User: The target is an actinomycete 5-oxoprolinase subunit A: MNTGSVADETTGGTDTVAAGTPAGAPATGAPARAAASTVDLNCDLGEGFGIWTLGDDDALLDIVTSANIACGFHAGDPSILRGVTERAVAAGVVIGAQVSYRDLAGFGRRFIDVEPAALADDVVYQLGALDGFARIAGDRVRYVKPHGALYNAIVTHAEQAAAVVAAVRDYDPTLAVLGLPGSRWLAQAEEAGLPTVHEAFADRAYTAQGTLVSRREPNAVLHDASEIADRCVRMARDGLVRATTGEDVEVRPHSLCVHGDTPGAVEIARLVRDRLTAAGIVPAAFR

The starting design is a 65-residue minibinder: MSEEELQARMNEIKELLRELKAEMNEGEFEFSAQVTLFVYVGLSEEAADRRADEVMAEFKEEEGL

Predicted complex (target, then binder):
């Protein structure tokens, strides 16, 4: 590697790097400026089974930069996965594995007190299943974003969080993990050396602690397209969201989640993309 | 399958769906009803689709009562 030809990266003088460990230069607002210039848009896709589908995958592939594709445990079947991965590749959309508890009947919305070793194997299985179709289409799975109850559980459930992190690392340590800022599984992923990606949800109400208000609450999901789009711009540009209790919460997302499973959702996602662009924020994949 | 066996399976799935309803939005719930009738009750796709409409109507009526 860097054996004989030291002239490689270090030109005969390490003095090319000013001894100035740049105490002031890199700590300025440069990272904030870089974060303000691009943001990923992610959405759940492939959430069908048999003749039934949830959402409009093809329309959303024209809008998003990353696709959280169902892996078959909460939704998705092999033919659907084959088709959606092909279309994601053709559209230049990055493929992520939307791994779930084994809960087809419940759409992955129930917490399951599964043994950590079994959960890890469930995650590997789902990754491999989707990745097989991605490889056939000429790409690979690039990240993991858990679905539903699993997503929520590993915010705080240390043992299941560790199982998911271990499974991702064992499968492919280059995979990014996409999740809620401050969650336990992202902290564990960082400790394990996995790339981490922070996401925010413009259509969900936030608590003062930076978690999502339970879907059981009547105001947990926002529906006004203009409000959602303005929140997206604020999240991407300023890194902030207003909690239901009135204070600002820091989120600083690399990715914004848009939903496509309700009437009018595609128009909302389009408005989000348009408003970001108008604000000088370029939708671009984080991978 | 006999009508008695079908009704028993339908009743079991309806009980499950009633427990799951609070966890889902209406679109997800309808999807879950369609899939469970197809996969777990064992109806054809066409029959599951029609029966899912009936299940949705029954659940809405129960809430209105």
């Amino acid at each position: 590697m860097n054996t004989g030809s030291v002239a490689d990266e270090t030109t005969g003088g390490t003095d090319t790097v000013a001894a100035g460990t740049p105490a002031g230069a890199p700590a300025t607002g440069a990272p904030a400026r870089a974060a303000a210039s691009t943001v990923d848009l992610n959405c759940d896709l492939g959430e069908g089974f048999g003749i039934w589908t949830l959402g409009d995958d093809d329309a959303l592939l024209d809008i998003v930069t990353s696709a959280n594709i169902a892996c078959g445990f909460h939704a998705g079947d092999p033919s659907i996965l084959r088709g959606v991965t092909e279309r994601a590749v053709a559209a230049g959309v990055v493929i992520g594995a939307q791994v779930s508890y084994r809960d087809l009947a419940g759409f992955g919305r129930r917490f399951i007190d599964v043994e950590p070793a079994a959960l890890a194997d469930d995650v590997v299985y789902q990754l491999g299943a989707l990745d097989g179709f991605a490889r056939i289409a000429g790409d690979r799975v690039r990240y993991v974003k858990p679905h539903g109850a699993l997503y929520n559980a590993i915010v705080t459930h240390a043992e299941q969080a560790a199982a998911v992190v271990a499974a991702v690392r064992d499968y492919d340590p280059t995979l990014a993990v996409l999740g809620l800022p401050g969650s336990r599984w992202l902290a564990q992923a960082e400790e394990a050396g996995l790339p981490t990606v922070h996401e925010a949800f413009a259509d969900r109400a936030y608590t003062a602690q930076g978690t999502l208000v339970s879907r059981r609450e009547p105001n947990a999901v926002l529906h006004d397209a203009s409000e959602i789009a303005d929140r997206c711009v604020r999240m991407a540009r300023d890194g902030l969201v207003r909690a239901t209790t009135g204070e600002d919460v820091e989120v600083r997302p690399h990715s914004l989640c848009v939903h496509g499973d309700t009437p009018g959702a595609v128009e909302i996602a389009r408005l989000v993309r348009d408003r970001l662009t108008a604000a000088g924020i370029v939708p671009a994949a984080f991978r | 399958m006999s009508e008695e066996e079908l009704q028993a399976r339908m009743n079991e799935i309806k009980e499950l769906l009633r427990e799951l309803k609070a966890e889902m939005n209406e679109g997800e719930f309808e999807f879950s009803a369609q899939v469970t009738l197809f996969v777990y009750v064992g109806l054809s796709e066409e029959a599951a689709d029609r029966r899912a409409d009936e299940v949705m109507a029954e659940f809405k009526e129960e809430e209105g009562l």

Where do they meet?

Reply: On a set of target loops. One side offers Phe49, Ile51 and Trp52; the other runs from Leu104 to Arg110, with Arg216 and Asp261 nearby. The binder's second helix spans both sides, its first helix faces the arginines, and its third lies by Trp52. All structures and binding effects here are computed predictions, not measurements. Each candidate is compared with the reference, the best design so far.

User: What does Leu20Glu + Glu28Tyr do?

Reply: Predicted binding is much weaker. Binder Leu20 rests against target Gly106 and Arg110, and glutamate gives up both. Binder Tyr28 hydrogen-bonds to target Asp261 but cannot keep Glu28's salt bridge to target Arg109. The whole binder shifts, with its Glu23 trading target Arg216 for Arg215, so the new polar contacts apparently fail to compensate.

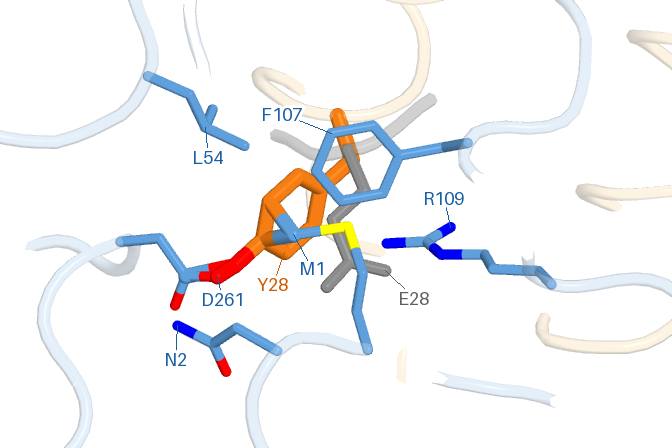
Glu28Tyr near target Leu54, Phe107, Arg109 and Asp261, with the old side chain gray, the new one orange and target residues blue. Each close-up shows one of several predicted models, with close polar atoms joined by dashes; only those that persist from model to model count as bonds in the text.

User: And Leu20Lys + Glu23Arg?

Reply: This gives far weaker predicted binding, with no reliable placement of the binder. In the reference, binder Glu23 pairs with target Arg216, and Leu20 lies by target Arg110. Adding positive charges opposite those arginines plausibly causes repulsion.

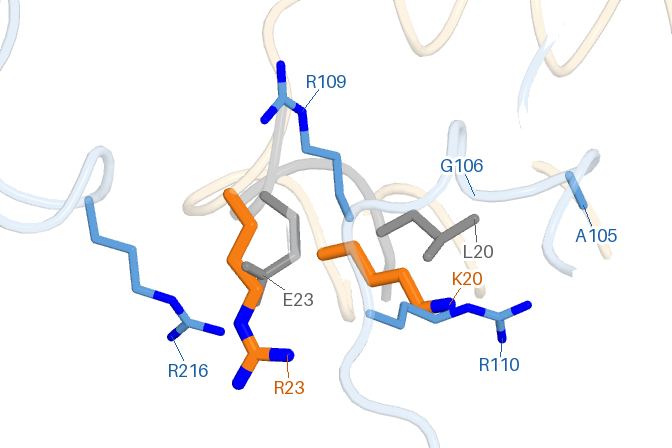
Leu20Lys + Glu23Arg overlaid on the reference pose, near target Gly106, Arg109, Arg110 and Arg216.

User: How about Gly27Lys + Gln34Asn?

Reply: Predicted binding is stronger, and this becomes the reference. Binder Gln34 simply leans on target Trp52, while the shorter Asn34 also hydrogen-bonds to it. Binder Lys27 only grazes target Leu54 and Asp261, though lysine generally suits a helix better than glycine. The first helix gains contacts with target Ala105, Arg109 and Arg216, while some others lapse, including binder Met24 with target Gly106. Either mutation could be responsible for the gain.

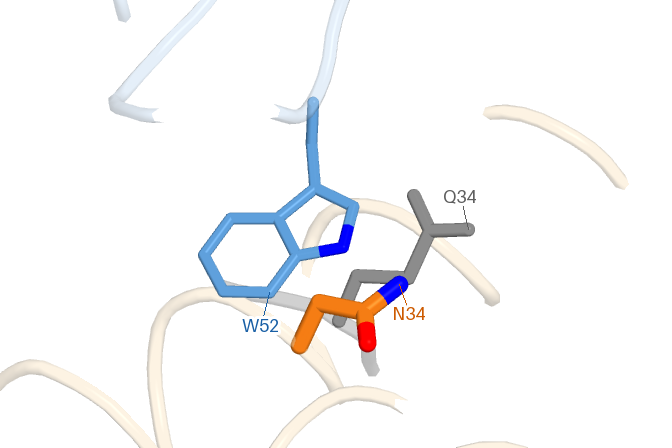
Gln34Asn beside target Trp52.

User: What happens with Ala22Asp + Met24Ala?

Reply: Binding is predicted to be much weaker, and the binder's position becomes uncertain. In the reference, binder Ala22 touches target Arg216, and Met24 lies along target Arg109. Aspartate might seem a good partner for arginine, but it can destabilize a helix, and alanine lacks methionine's reach. Both explanations are tentative.

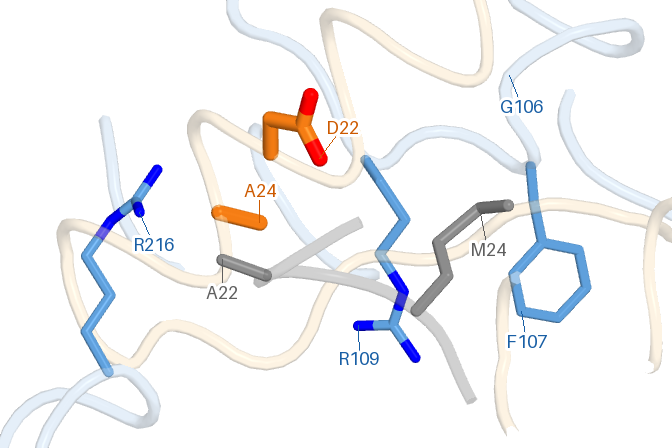
Ala22Asp + Met24Ala superimposed on the reference pose, with target Gly106, Phe107, Arg109 and Arg216.

User: What about Phe38Tyr + Asp49Val?

Reply: The pair makes predicted binding stronger and is carried into the reference. Binder Tyr38 keeps phenylalanine's contacts with target Phe49 and Trp52. On the third helix, Val49 replaces aspartate's hydrogen bond to target Trp52 with nonpolar contact, and elsewhere binder Tyr40 now reaches target Leu104. Removing a charge beside the indole ring may help, but the two mutations' effects cannot be separated.

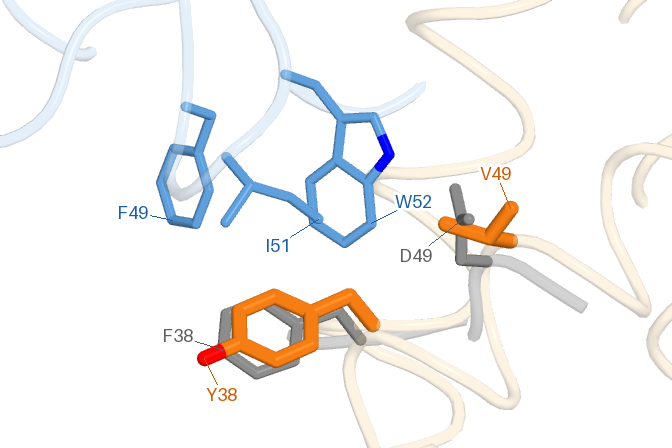
Phe38Tyr + Asp49Val next to target Phe49, Ile51 and Trp52.

User: How does Ser32Asp + Tyr40Gln fare?

Reply: Predicted binding is far weaker. Binder Ser32 hydrogen-bonds to the backbone of target Ala105, whereas Asp32 only skims that loop. Binder Gln40 loses the tyrosine's contact with target Leu104 and hardly reaches Ala105. Together they probably loosen the hold on this loop.

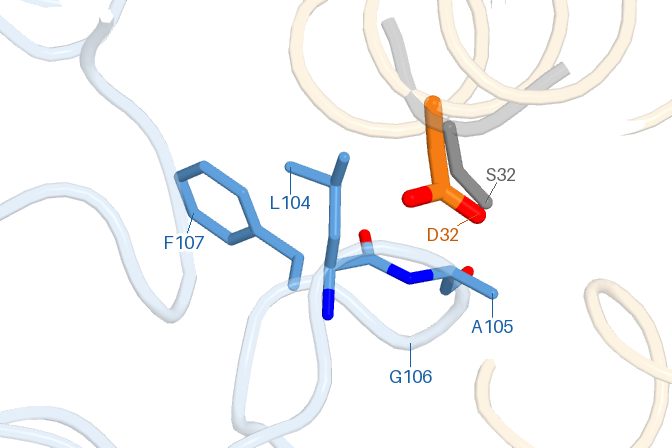
Ser32Asp beside target Leu104, Ala105, Gly106 and Phe107.

User: And Val35Ile + Tyr40Phe?

Reply: Predicted binding is essentially unchanged, so the reference stays. Binder Ile35 keeps valine's contacts with target Phe49 and Leu104 and adds Trp52. Binder Phe40 covers target Leu104 and Ala105 as tyrosine does, suggesting that the hydroxyl is dispensable.

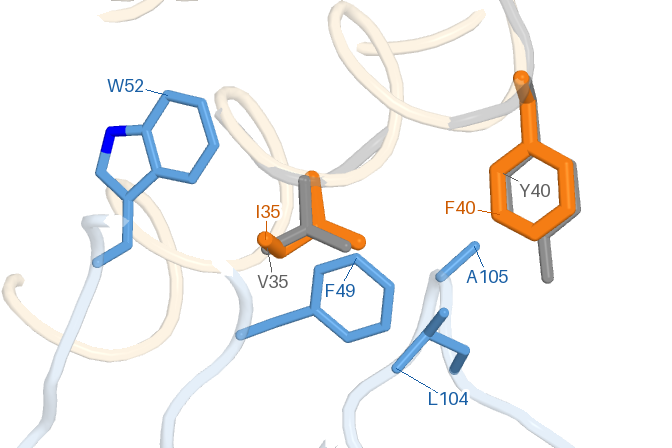
Val35Ile + Tyr40Phe among target Phe49, Trp52, Leu104 and Ala105.

User: What comes of Phe31Met + Asn34Ser?

Reply: Much weaker predicted binding. Binder Phe31 nestles among target Gly48, Phe49, Trp52, Leu54, Ala75 and Phe107. Methionine picks up target Glu47 but loses Phe49, Leu54 and Ala75, so a flexible chain seems to fill this space less well than a ring. Binder Ser34 still touches target Trp52 but without the hydrogen bond, and the first helix sheds contacts too.

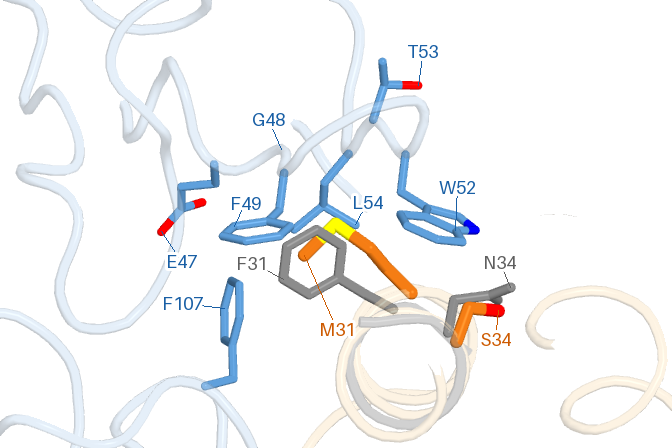
Phe31Met + Asn34Ser with target Gly48, Phe49, Trp52, Leu54 and Phe107.

User: How about Lys27Pro + Glu45Ser?

Reply: Predicted binding becomes far weaker, with no dependable binding arrangement. Binder Lys27 has little target contact to lose, but proline could distort the start of the second helix. On the third helix, serine may be too short to cover target Ile51 and Trp52 as Glu45 does.

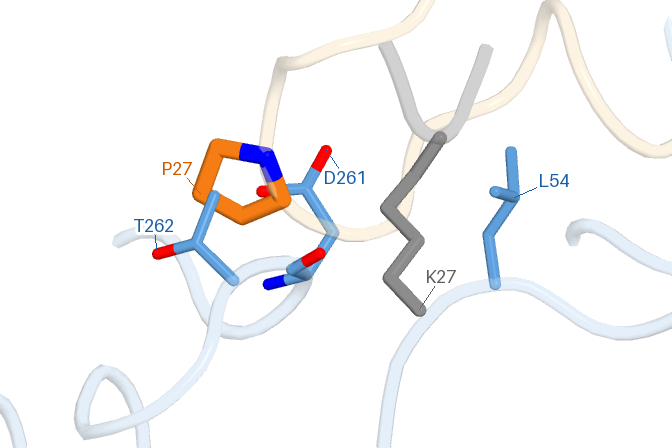
Lys27Pro placed on the reference pose, near target Leu54, Asp261 and Thr262.

User: What does Glu28Ala + Phe31Thr do?

Reply: It leaves predicted binding much weaker. Binder Ala28 loses both the salt bridge to target Arg109 and the contact with Phe107. Binder Thr31 merely brushes target Trp52, Thr53 and Leu54. Shrinking both side chains likely leaves the middle of the interface underfilled.

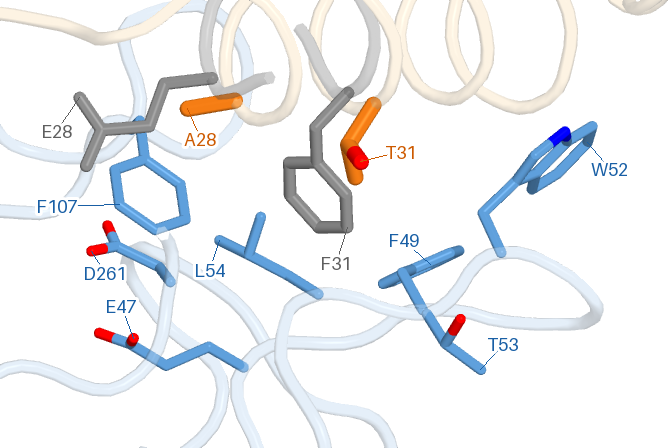
Glu28Ala + Phe31Thr near target Phe49, Trp52, Leu54, Phe107 and Asp261.

User: And Leu20Gln + Lys27Tyr?

Reply: Far weaker binding is predicted, and the binder has no well-defined position. In the reference, binder Leu20 sits against target Gly106, Arg109 and Arg110. Glutamate, lysine and glutamine there all accompany losses, hinting that the nonpolar stems of those arginines favor leucine. Each comes with a second mutation, however, and Tyr27 may contribute here.

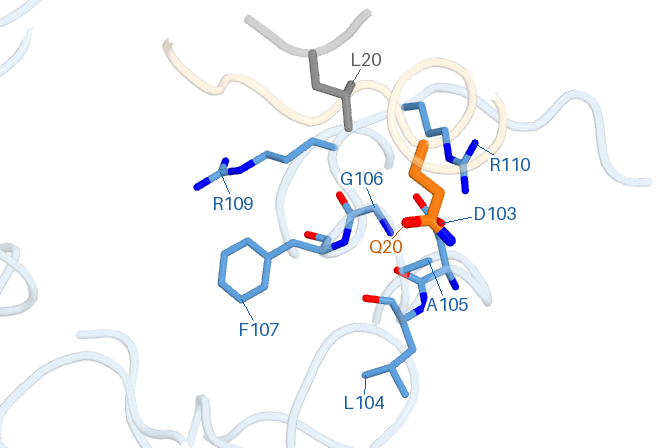
Leu20Gln overlaid on the reference pose, beside target Ala105, Gly106, Arg109 and Arg110.

User: What about Ala22Val + Glu45Arg?

Reply: Predicted binding is much weaker, again without a trustworthy model of the complex. Valine is bulkier and less suited to a helix than binder Ala22, which adjoins target Arg216. Binder Arg45 reverses the charge beside target Ile51 and Trp52. The reference contacts do not reveal which matters.

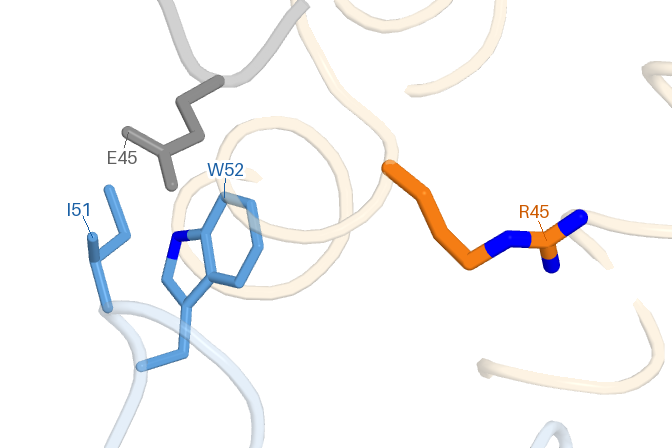
Glu45Arg superimposed on the reference pose, by target Ile51 and Trp52.

User: How does Asn25Asp + Glu28Asp fare?

Reply: The result is far weaker predicted binding. Binder Asn25, in the loop before the second helix, hydrogen-bonds to target Asp261; aspartate replaces that bond with a nearby like charge. Binder Asp28 retains the contacts with target Arg109 and Phe107 and, like Glu28, sits close to Asp261. Crowded negative charge is a plausible cause, although the shorter side chain at 28 and altered first-helix contacts may also matter.

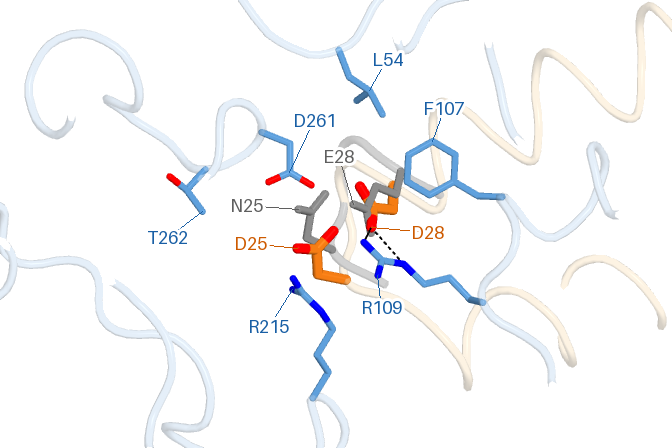
Asn25Asp + Glu28Asp near target Phe107, Arg109, Arg215 and Asp261.

User: And Tyr40Met + Glu45Tyr?

Reply: Binding comes out much weaker in the prediction. Binder Met40 keeps target Ala105 but loses Leu104, and binder Ser32 loses its hydrogen bond to the Ala105 backbone. As with glutamine, the missing ring at 40 may be the trouble. Binder Tyr45 touches target Ile51 and Trp52 just as glutamate does, so its contacts do not explain the drop.

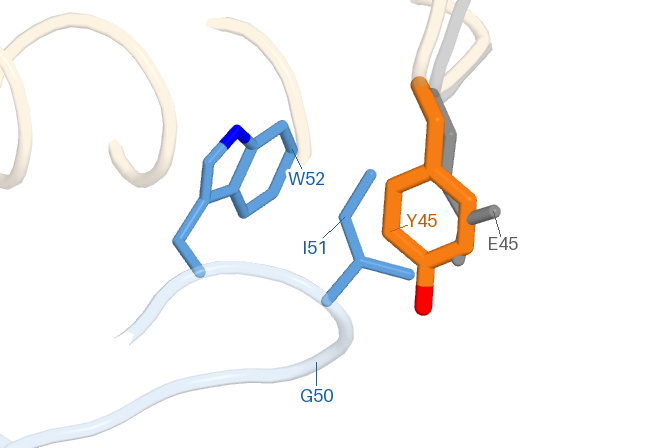
Glu45Tyr beside target Gly50, Ile51 and Trp52.

User: Which design is best overall?

Reply: The one carrying Gly27Lys + Gln34Asn + Phe38Tyr + Asp49Val. Its predicted binding is much stronger than the starting design's, and its interface is modelled with confidence.

Its sequence is: MSEEELQARMNEIKELLRELKAEMNEKEFEFSANVTLYVYVGLSEEAAVRRADEVMAEFKEEEGL

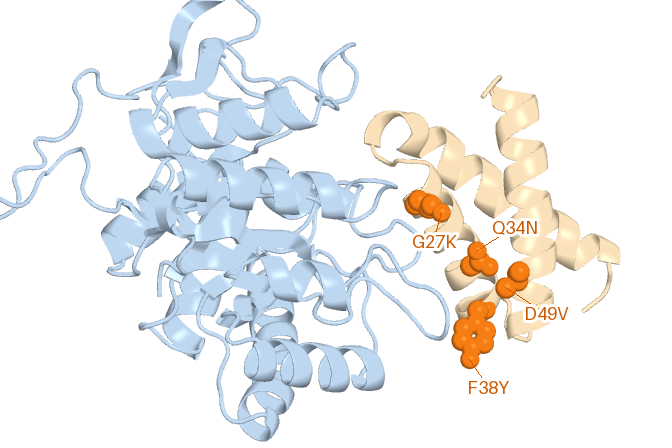
The final complex, with the target pale blue, the binder pale orange and side chains that differ from the start as orange spheres.

User: So what does this target want from a binder?

Reply: The predictions favor a largely nonpolar surface around target Phe49 and Trp52: binder Phe31 at the center, valine or isoleucine at 35, Tyr38, Val39, Ala48 and Val49, with Asn34 hydrogen-bonding to the tryptophan and Glu45 alongside. At target Leu104 and Ala105, they favor an aromatic ring at binder position 40 and Ser32 for the backbone hydrogen bond.

Toward the target's arginines, they favor binder Leu20, Ala22 and Met24 for close contact, and Glu23 and Glu28 for salt bridges. Near target Asp261, the favored binder residues are a neutral Asn25 and Lys27.

They disfavor polar replacements for binder Leu20, positive charge facing the arginines, extra negative charge near target Asp261, proline at binder position 27, and losing the rings at 31 or 40. Because every candidate pairs mutations, these preferences for individual positions remain inferences.